Designing a minibinder against a Planctomycetales CAP domain

The surface this binder covers is a patch of exposed strand bordered by loops and short helices, where nonpolar and aromatic side chains sit among charged ones. It belongs to a CAP domain-containing protein from a Planctomycetales bacterium. Every structure and binding effect described here is inferred by computation, and none has been observed.

Target sequence: MLDRNNQWRASAGMVPQRLHPALTRAAQDHANYMARTGSFSHHSNGGPLSRASRYGFQGLVRENIAMGQVTISEAFQSWRNSGGHWANICCDAPAAGFGYAIDSAGNGYWVGVYGYPTSLDDQREQAELDAEKAAEQPPAKSETTPTKPNVPESDAPKTEAAEQPAATKENMPLGADQDSAKGDANSPPAN

Starting binder, 63 residues: MKILIQIKKLEENEYHISVNVFLNDKPDGEVDVIMYEYLLKDGELKFIAEKKFKLYLDDYFKQ

Predicted structure:
């Protein structure tokens, strides 16, 4: 979801946002809540600011929600087609988090949270990321004799650890992939 | 103009304070925001940061 968000931002001349752990946890919590309860609302489950604070975020937030879309492309296209949701994607917030859940009927619930962190939150986020990176550091420096570089290369366990490198796979095209999807079904009320 | 203040206790007699000033209540919900950050320690208030950004404010204070 982050890569598609940043592709849409790039199309509007906006710099990429970074993934924020607390915002991601808040977004996933709300996606799970909506999928479990069938409630489609910004204001249920404590509201966006309270959800972000629940996971330790300090700052202000905005939120996009969607339901019924079956692909990432469809969810983001629906938000693109709504002026309020599009404004949230193109906001000058430096951080974002995303969540997705499916209910028992196969309905998808999509959440994007955009955050304006305090300097204190920035420091805590950086420390958390540094600790995670240290824990994931391949013991290449410690398993092998560290001499060679440290060698060549292969630093990270799997650089793209997560996403596929083709996270840029949607680099193409905004609409190219989904004309057949129902995807435009709904822009959730942004309120 | 609206103001939202967030306060976090760090240690004994030490607090982080953010003062978020929302400069406009536009009908379309977009406002300019200034976030001021302070450290209050042992009764002394010190300014530590200022951030400026735009935020959509439809029902923000009703969350």
């Amino acid at each position: 979801m982050l890569d598609r968000n940043n592709q849409w931002r790039a199309s509007a001349g906006m710099v990429p946002q970074r993934l924020h752990p607390a915002l991601t946890r808040a977004a996933q919590d709300h996606a799970n809540y909506m999928a479990r309860t069938g409630s489609f609302s910004h204001h249920s489950n404590g509201g966006p600011l309270s959800r972000a604070s629940r996971y330790g975020f300090q700052g202000l937030v905005r939120e996009n929600i969607a339901m019924g879309q079956v692909t990432i492309s469809e969810a983001f296209q629906s938000w693109r087609n709504s002026g309020g949701h599009w404004a949230n994607i193109c906001c000058d917030a430096p951080a974002a988090g995303f969540g997705y859940a499916i209910d028992s009927a196969g309905n998808g619930y999509w959440v994007g949270v955009y955050g304006y962190p305090t300097s204190l939150d920035d420091q805590r986020e950086q420390a958390e990321l540094d600790a995670e990176k240290a824990a994931e550091q391949p013991p290449a420096k410690s398993e092998t004799t560290p001499t060679k570089p440290n060698v060549p290369e292969s630093d990270a366990p799997k650089t793209e650890a997560a996403e596929q490198p083709a996270a840029t796979k949607e680099n193409m095209p905004l609409g190219a992939d989904q004309d057949s999807a129902k995807g435009d079904a709904n822009s959730p009320p942004a309120n | 103009m609206k103001i939202l203040i967030q306060i976090k206790k760090l240690e004994e007699n030490e607090y982080h304070i953010s003062v978020n000033v929302f400069l406009n209540d536009k009908p379309d919900g977009e406002v300019d925001v200034i976030m001021y950050e302070y450290l209050l320690k042992d009764g002394e208030l010190k300014f530590i940061a200022e951030k400026k950004f735009k935020l959509y404010l439809d029902d923000y204070f009703k969350q």

The starting design uses four strands and the loop that follows them. Its N20, F22, F53, L55 and Y60 gather around the target's L60, while its H16, M35 and E37 lie against the target's T118. Mutations are always in the binder, and each variant is compared with the incumbent, the best design so far.

F53→E + D59→S is predicted to bind worse, and the model cannot place the variant reliably. The binder's F53, on strand 4, rests against the target's L60 and Y116, whereas loop residue D59 has no lasting contact. A charge probably suits that nonpolar spot poorly, though the pair of mutations is not separated.

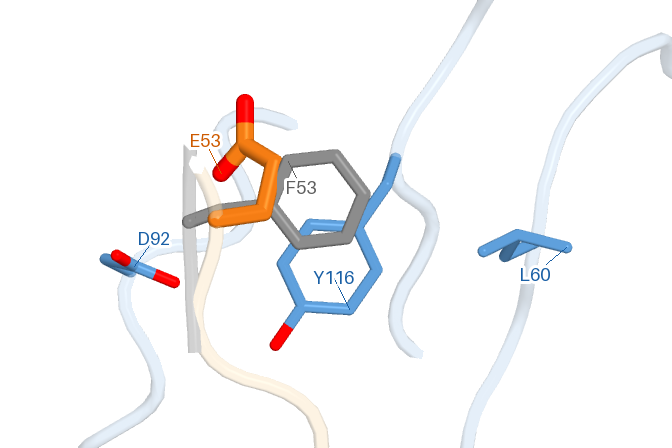
F53→E laid onto the earlier pose near target L60, D92 and Y116, with the old side chain gray, the new one orange and target residues blue. Each close-up shows one of several predicted models, with close polar atoms joined by dashes; the description keeps to bonds found in a majority of the models.

E37→T + D59→T is disfavored by the calculation, again with an uncertain pose. From strand 3, the binder's E37 lies along the target's T118 and S119 and hydrogen bonds to both the backbone and side chain of S119. Threonine may be too short to do the same.

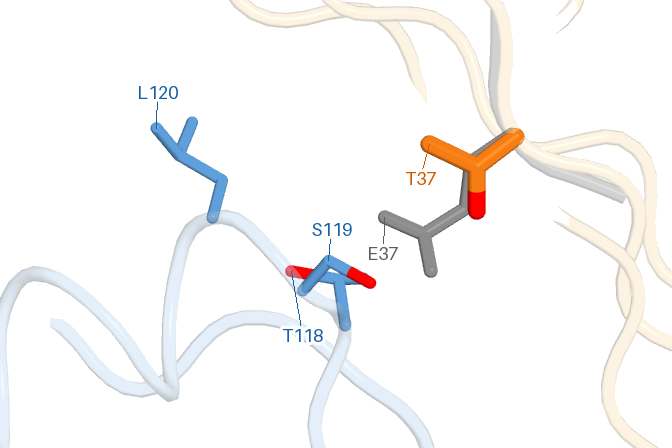
E37→T laid onto the earlier pose, beside target T118, S119 and L120.

With K51→V + K62→I, predicted binding is weaker and no dependable complex emerges. The binder's K51, on strand 4, forms a salt bridge with the target's D122 and a hydrogen bond to the backbone of P117. Valine can make neither, which seems a larger loss than the binder's K62 grazing target H43.

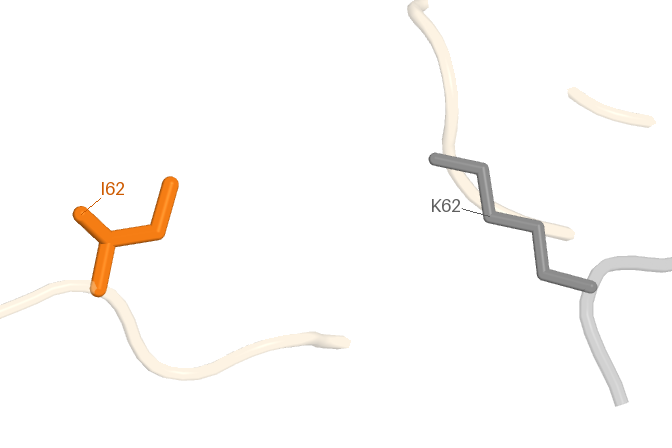
K62→I laid onto the earlier pose, with no target residue close enough to draw.

K51→E + F53→Y is less likely to bind, by the model, which settles on no clear pose. Glutamate would face the target's D122 with a like charge, and tyrosine adds a hydroxyl near target L60 and Y116. Losing the lysine is a plausible cause, since both variants without it fall behind.

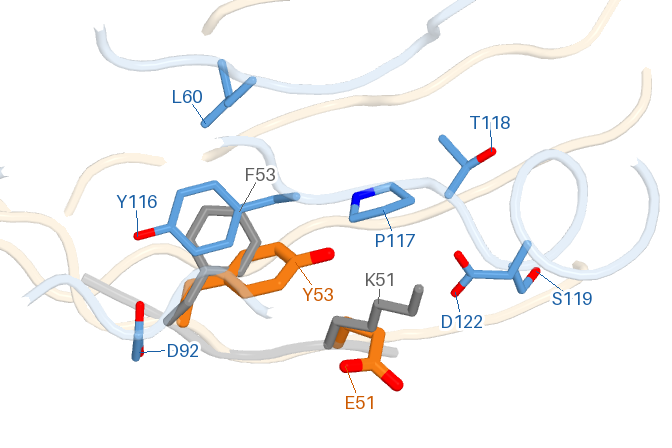
F53→Y + K51→E, with target L60, Y116, P117 and D122 among the residues drawn.

A49→I + Y60→I is computed to be unfavorable, and its placement is unreliable. The binder's A49 only brushes target S119, but its loop residue Y60 leans on the target's L49 and L60 and hydrogen bonds to the backbone of V61. Isoleucine keeps nonpolar bulk while giving up both ring and hydroxyl.

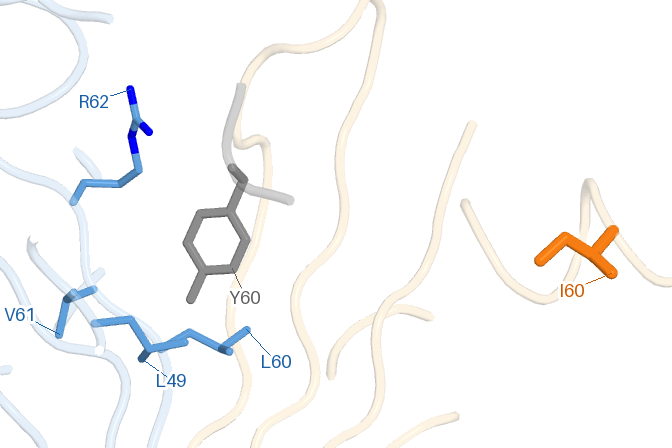
Y60→I laid onto the earlier pose, near target L49, L60, V61 and R62.

H16→F + L55→V is predicted to bind better and becomes the incumbent. On strand 2, phenylalanine meets the target's T118 and L120 as histidine did, and its less polar ring may suit the leucine better. On strand 4, valine keeps target Y116 but gives up L60 and R62. The binder's K54 gains a backbone hydrogen bond to target R62 and its K8 reaches target L120, while its Q6 loses a bond to the backbone of target G59. Neither mutation can be credited alone.

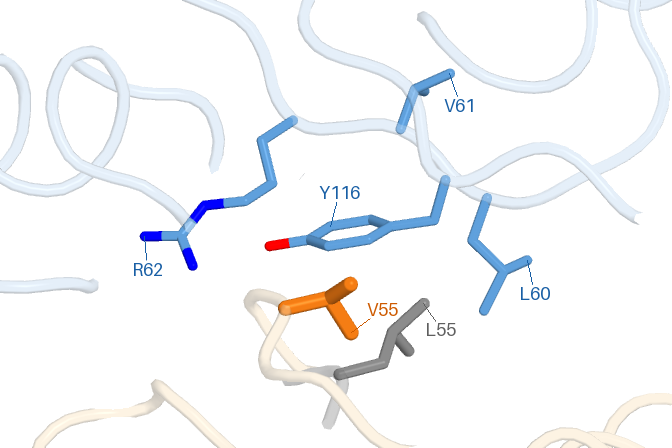
L55→V among target L60, V61, R62 and Y116.

L4→I + D59→Y leaves predicted binding about the same, so the incumbent stays. Binder position 4 is marginal before and after. The tyrosine reaches the target's H42, H43 and P48, with a hydrogen bond to H42, where aspartate only skimmed H43. However, the pose moves, and although the binder's V33 gains target L60, its K54 loses a backbone bond to target Y116. Gains and losses may cancel.

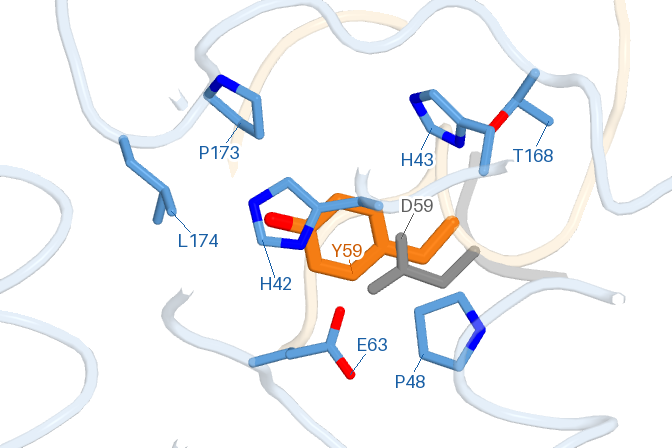
D59→Y near target H42, H43, P48 and E63, with the old binder laid onto the new pose.

The calculation disfavors L4→A + Y60→F and gives it no trustworthy pose. The binder's L4 has only a light contact with target L49 and L60. Phenylalanine retains the ring of Y60 but lacks the hydroxyl that can bond to the backbone of target V61. Together with the isoleucine result, this suggests that the hydroxyl matters.

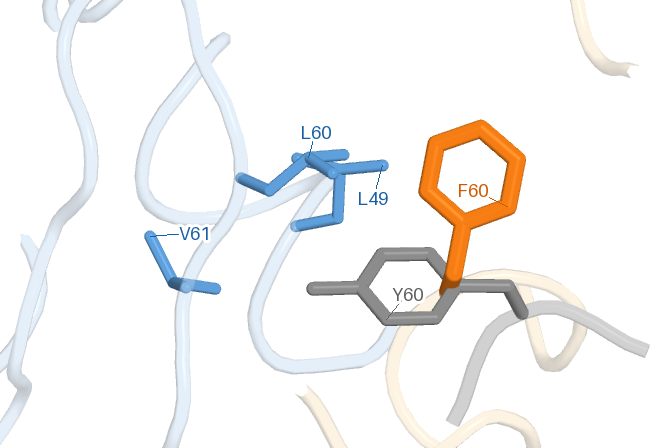
Y60→F beside target L49, L60 and V61.

For Q6→L + Y56→R, predicted binding is far stronger, and both mutations are carried forward. Leucine on strand 1 settles against the target's L49, a nonpolar partner that glutamine hardly reached. Arginine at the end of strand 4 holds no lasting contact, where tyrosine brushed target R62, G84, A87 and N88. The binder shifts, its K54 gaining a backbone bond to target D92 and its K8 leaving target L120. The leucine pairing may help, but the contacts do not explain so large a gain.

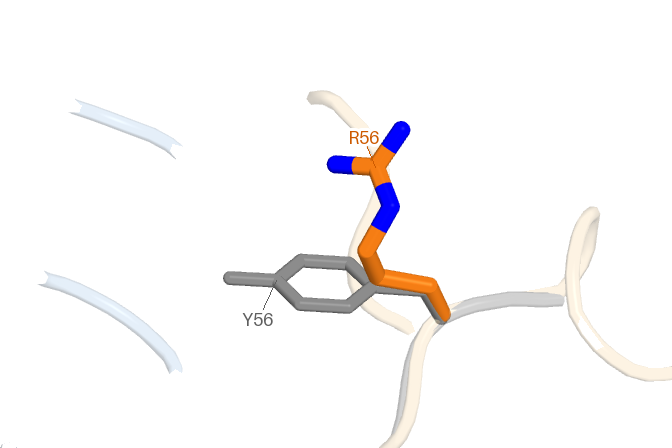
Y56→R with the old binder laid onto the new pose and no target residue near enough to draw.

S18→T + L57→G + D59→L is more likely to bind, by the model, and takes over as incumbent. The threonine on strand 2 just reaches target T118, and binder position 57 stays out of contact. The new L59 nestles among the target's H42, P48, V61 and R62, where aspartate had no stable partner. Filling this partly nonpolar site is the likeliest benefit, although glycine could also help the loop turn. The pose adjusts, and the binder's K54 loses its bond to target D92.

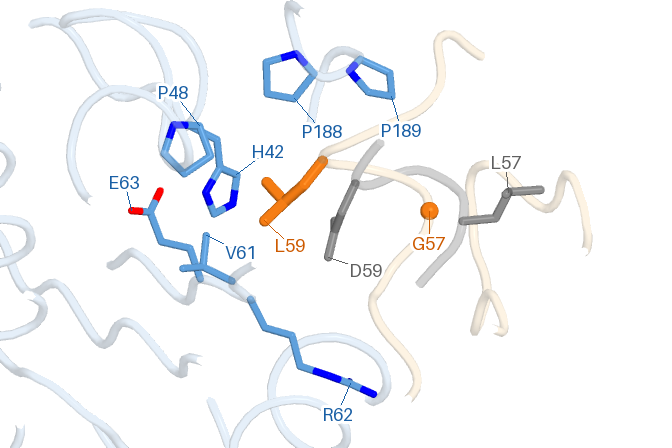
D59→L + L57→G, with target H42, P48, V61, R62 and E63 among the residues drawn.

K2→S + L4→S + L10→F is predicted to bind worse. On strand 1, position 2 remains away from the target, serine 4 exchanges faint contacts with target L49 and L60 for one with T168, and phenylalanine meets target L120 as leucine did. In the shifted pose, the binder's L6 gains target Q58 and its V33 gains target L60, but its K8 leaves Q58 and its K51 loses the salt bridge to target D122. That broken bridge may contribute.

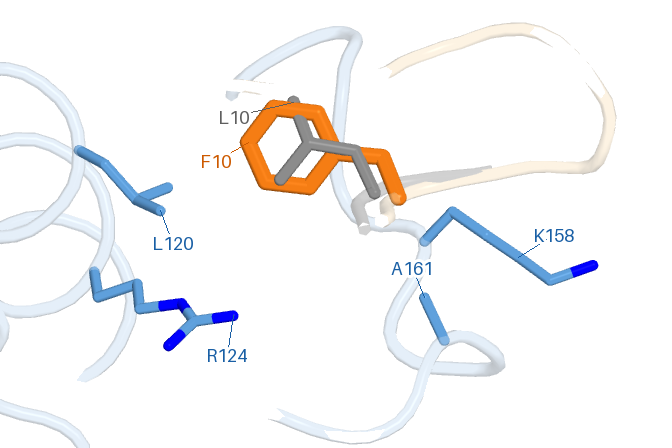
L10→F near target L120 and R124, with the old binder laid onto the new pose.

I7→D + G57→I is computed to be roughly neutral and is not kept. Neither binder position engages the target consistently, before or after. Glycine therefore seems dispensable at 57, which weakens the idea that it drove the earlier gain.

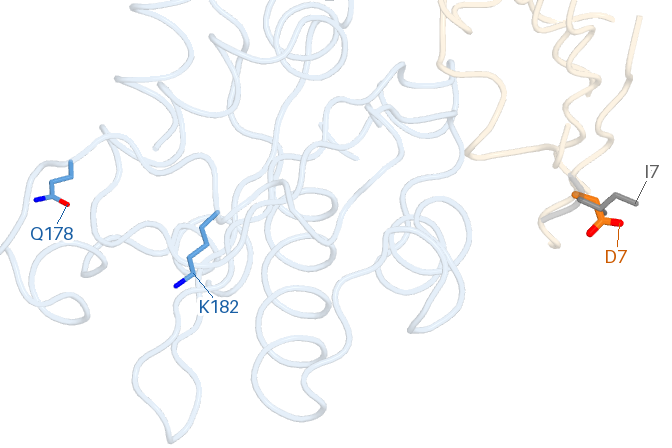
I7→D, drawn with target Q178 and K182.

L59→F + K62→R weakens predicted binding. Phenylalanine keeps the target's H42 and P48 but trades V61 and R62 for E63, while the binder's new arginine picks up target H43. As with tyrosine, a ring at 59 reaches the histidine loop without holding target V61 and R62, so it may fit less well than leucine.

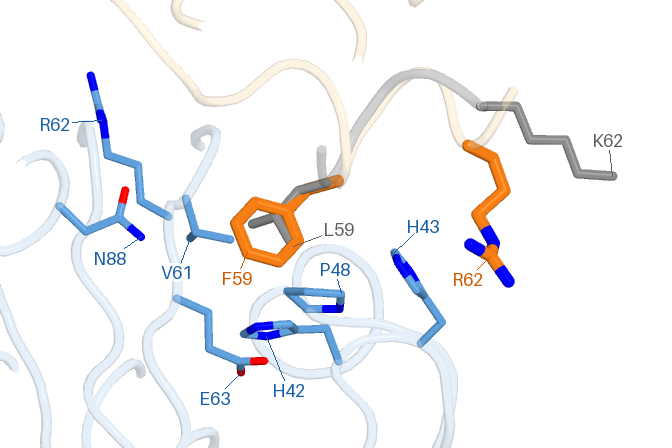
L59→F + K62→R, surrounded by target H42, H43, P48, V61, R62 and E63.

I5→Y + R56→G is strongly disfavored by the calculation. Binder position 5 has no persistent contact in either form. In the incumbent, R56 now skims target R62, G84, A87 and N88, and glycine retains only the slight contact with R62 as the pose moves. Glycine might loosen the end of strand 4, or tyrosine might disturb the fold, but the contacts leave the size of the drop unexplained.

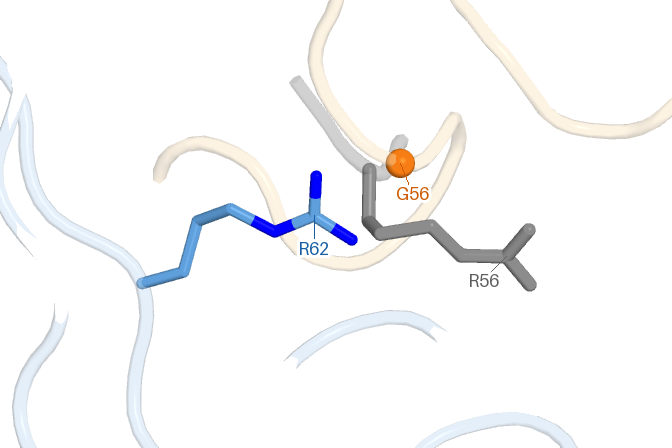
R56→G beside target R62, with the old binder laid onto the new pose.

E11→G + I48→K + L59→I is predicted to bind much worse, with a displaced pose. Binder position 11 stays clear of the target, and lysine 48 loses a faint contact with target S119. Isoleucine 59 keeps the target's H42, P48 and V61 but not R62. Its branch near the backbone may fit poorly, though effects of the other mutations on the fold cannot be excluded.

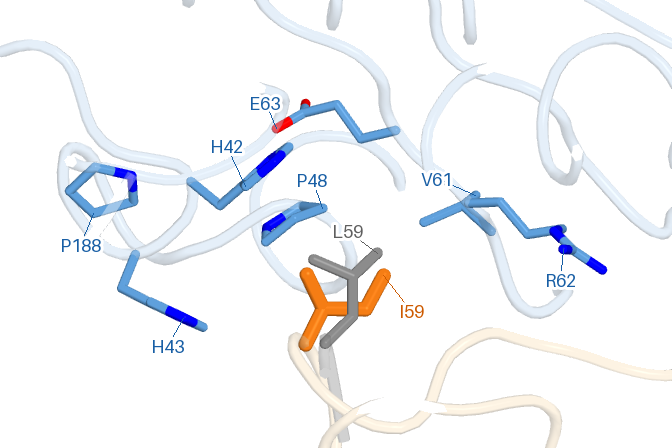
L59→I near target H42, P48, V61 and R62.

K8→R + A49→K + V55→A is computed to be very unfavorable. Arginine, like lysine, rests on the target's Q58 close to the like-charged R124, and binder position 49 still only grazes target S119. The clearest change is that alanine 55 loses target Y116, which both leucine and valine reach, and merely brushes target R62. That lost packing is a plausible cause.

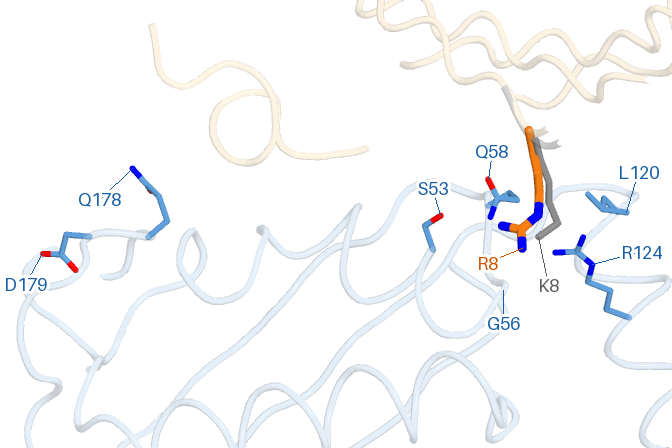
K8→R with nearby target residues including Q58, L120 and R124.

The best design overall carries Q6→L + H16→F + S18→T + L55→V + Y56→R + L57→G + D59→L. It is predicted to bind far better than the start, and its modelled interface is confident.

Final binder: MKILILIKKLEENEYFITVNVFLNDKPDGEVDVIMYEYLLKDGELKFIAEKKFKVRGDLYFKQ

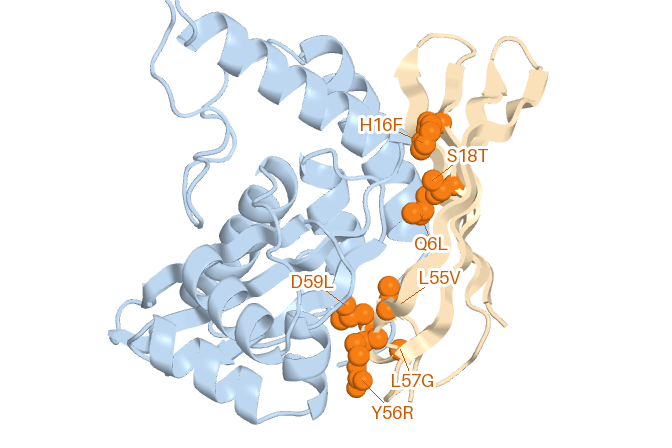
The whole final complex, with the target pale blue, the binder pale orange and side chains that differ from the start as orange spheres.

The predictions favor nonpolar cover for the target's L60 and Y116, chiefly from binder F22, F53 and V55, with N20 alongside. They also favor nonpolar binder residues at 10 and 16 against target L120, and leucine at 59 among target H42, P48, V61 and R62. Polar anchors surround this core: binder K51 to target D122 and P117, binder E37 to target S119, binder Y60 to target V61, binder E30 to target R62, and the binder's K54 backbone to target R62 and Y116. Binder L6 and R56 are worth keeping together, although their roles are unclear.

The calculations argue against losing the binder's lysine at 51 or tyrosine at 60, shortening 37, putting a charge at 53, shrinking 55 to alanine or 56 to glycine, and replacing leucine 59 with phenylalanine or isoleucine. Positions 7 and 57 appear tolerant. Because every variant combines mutations, each of these preferences remains an inference.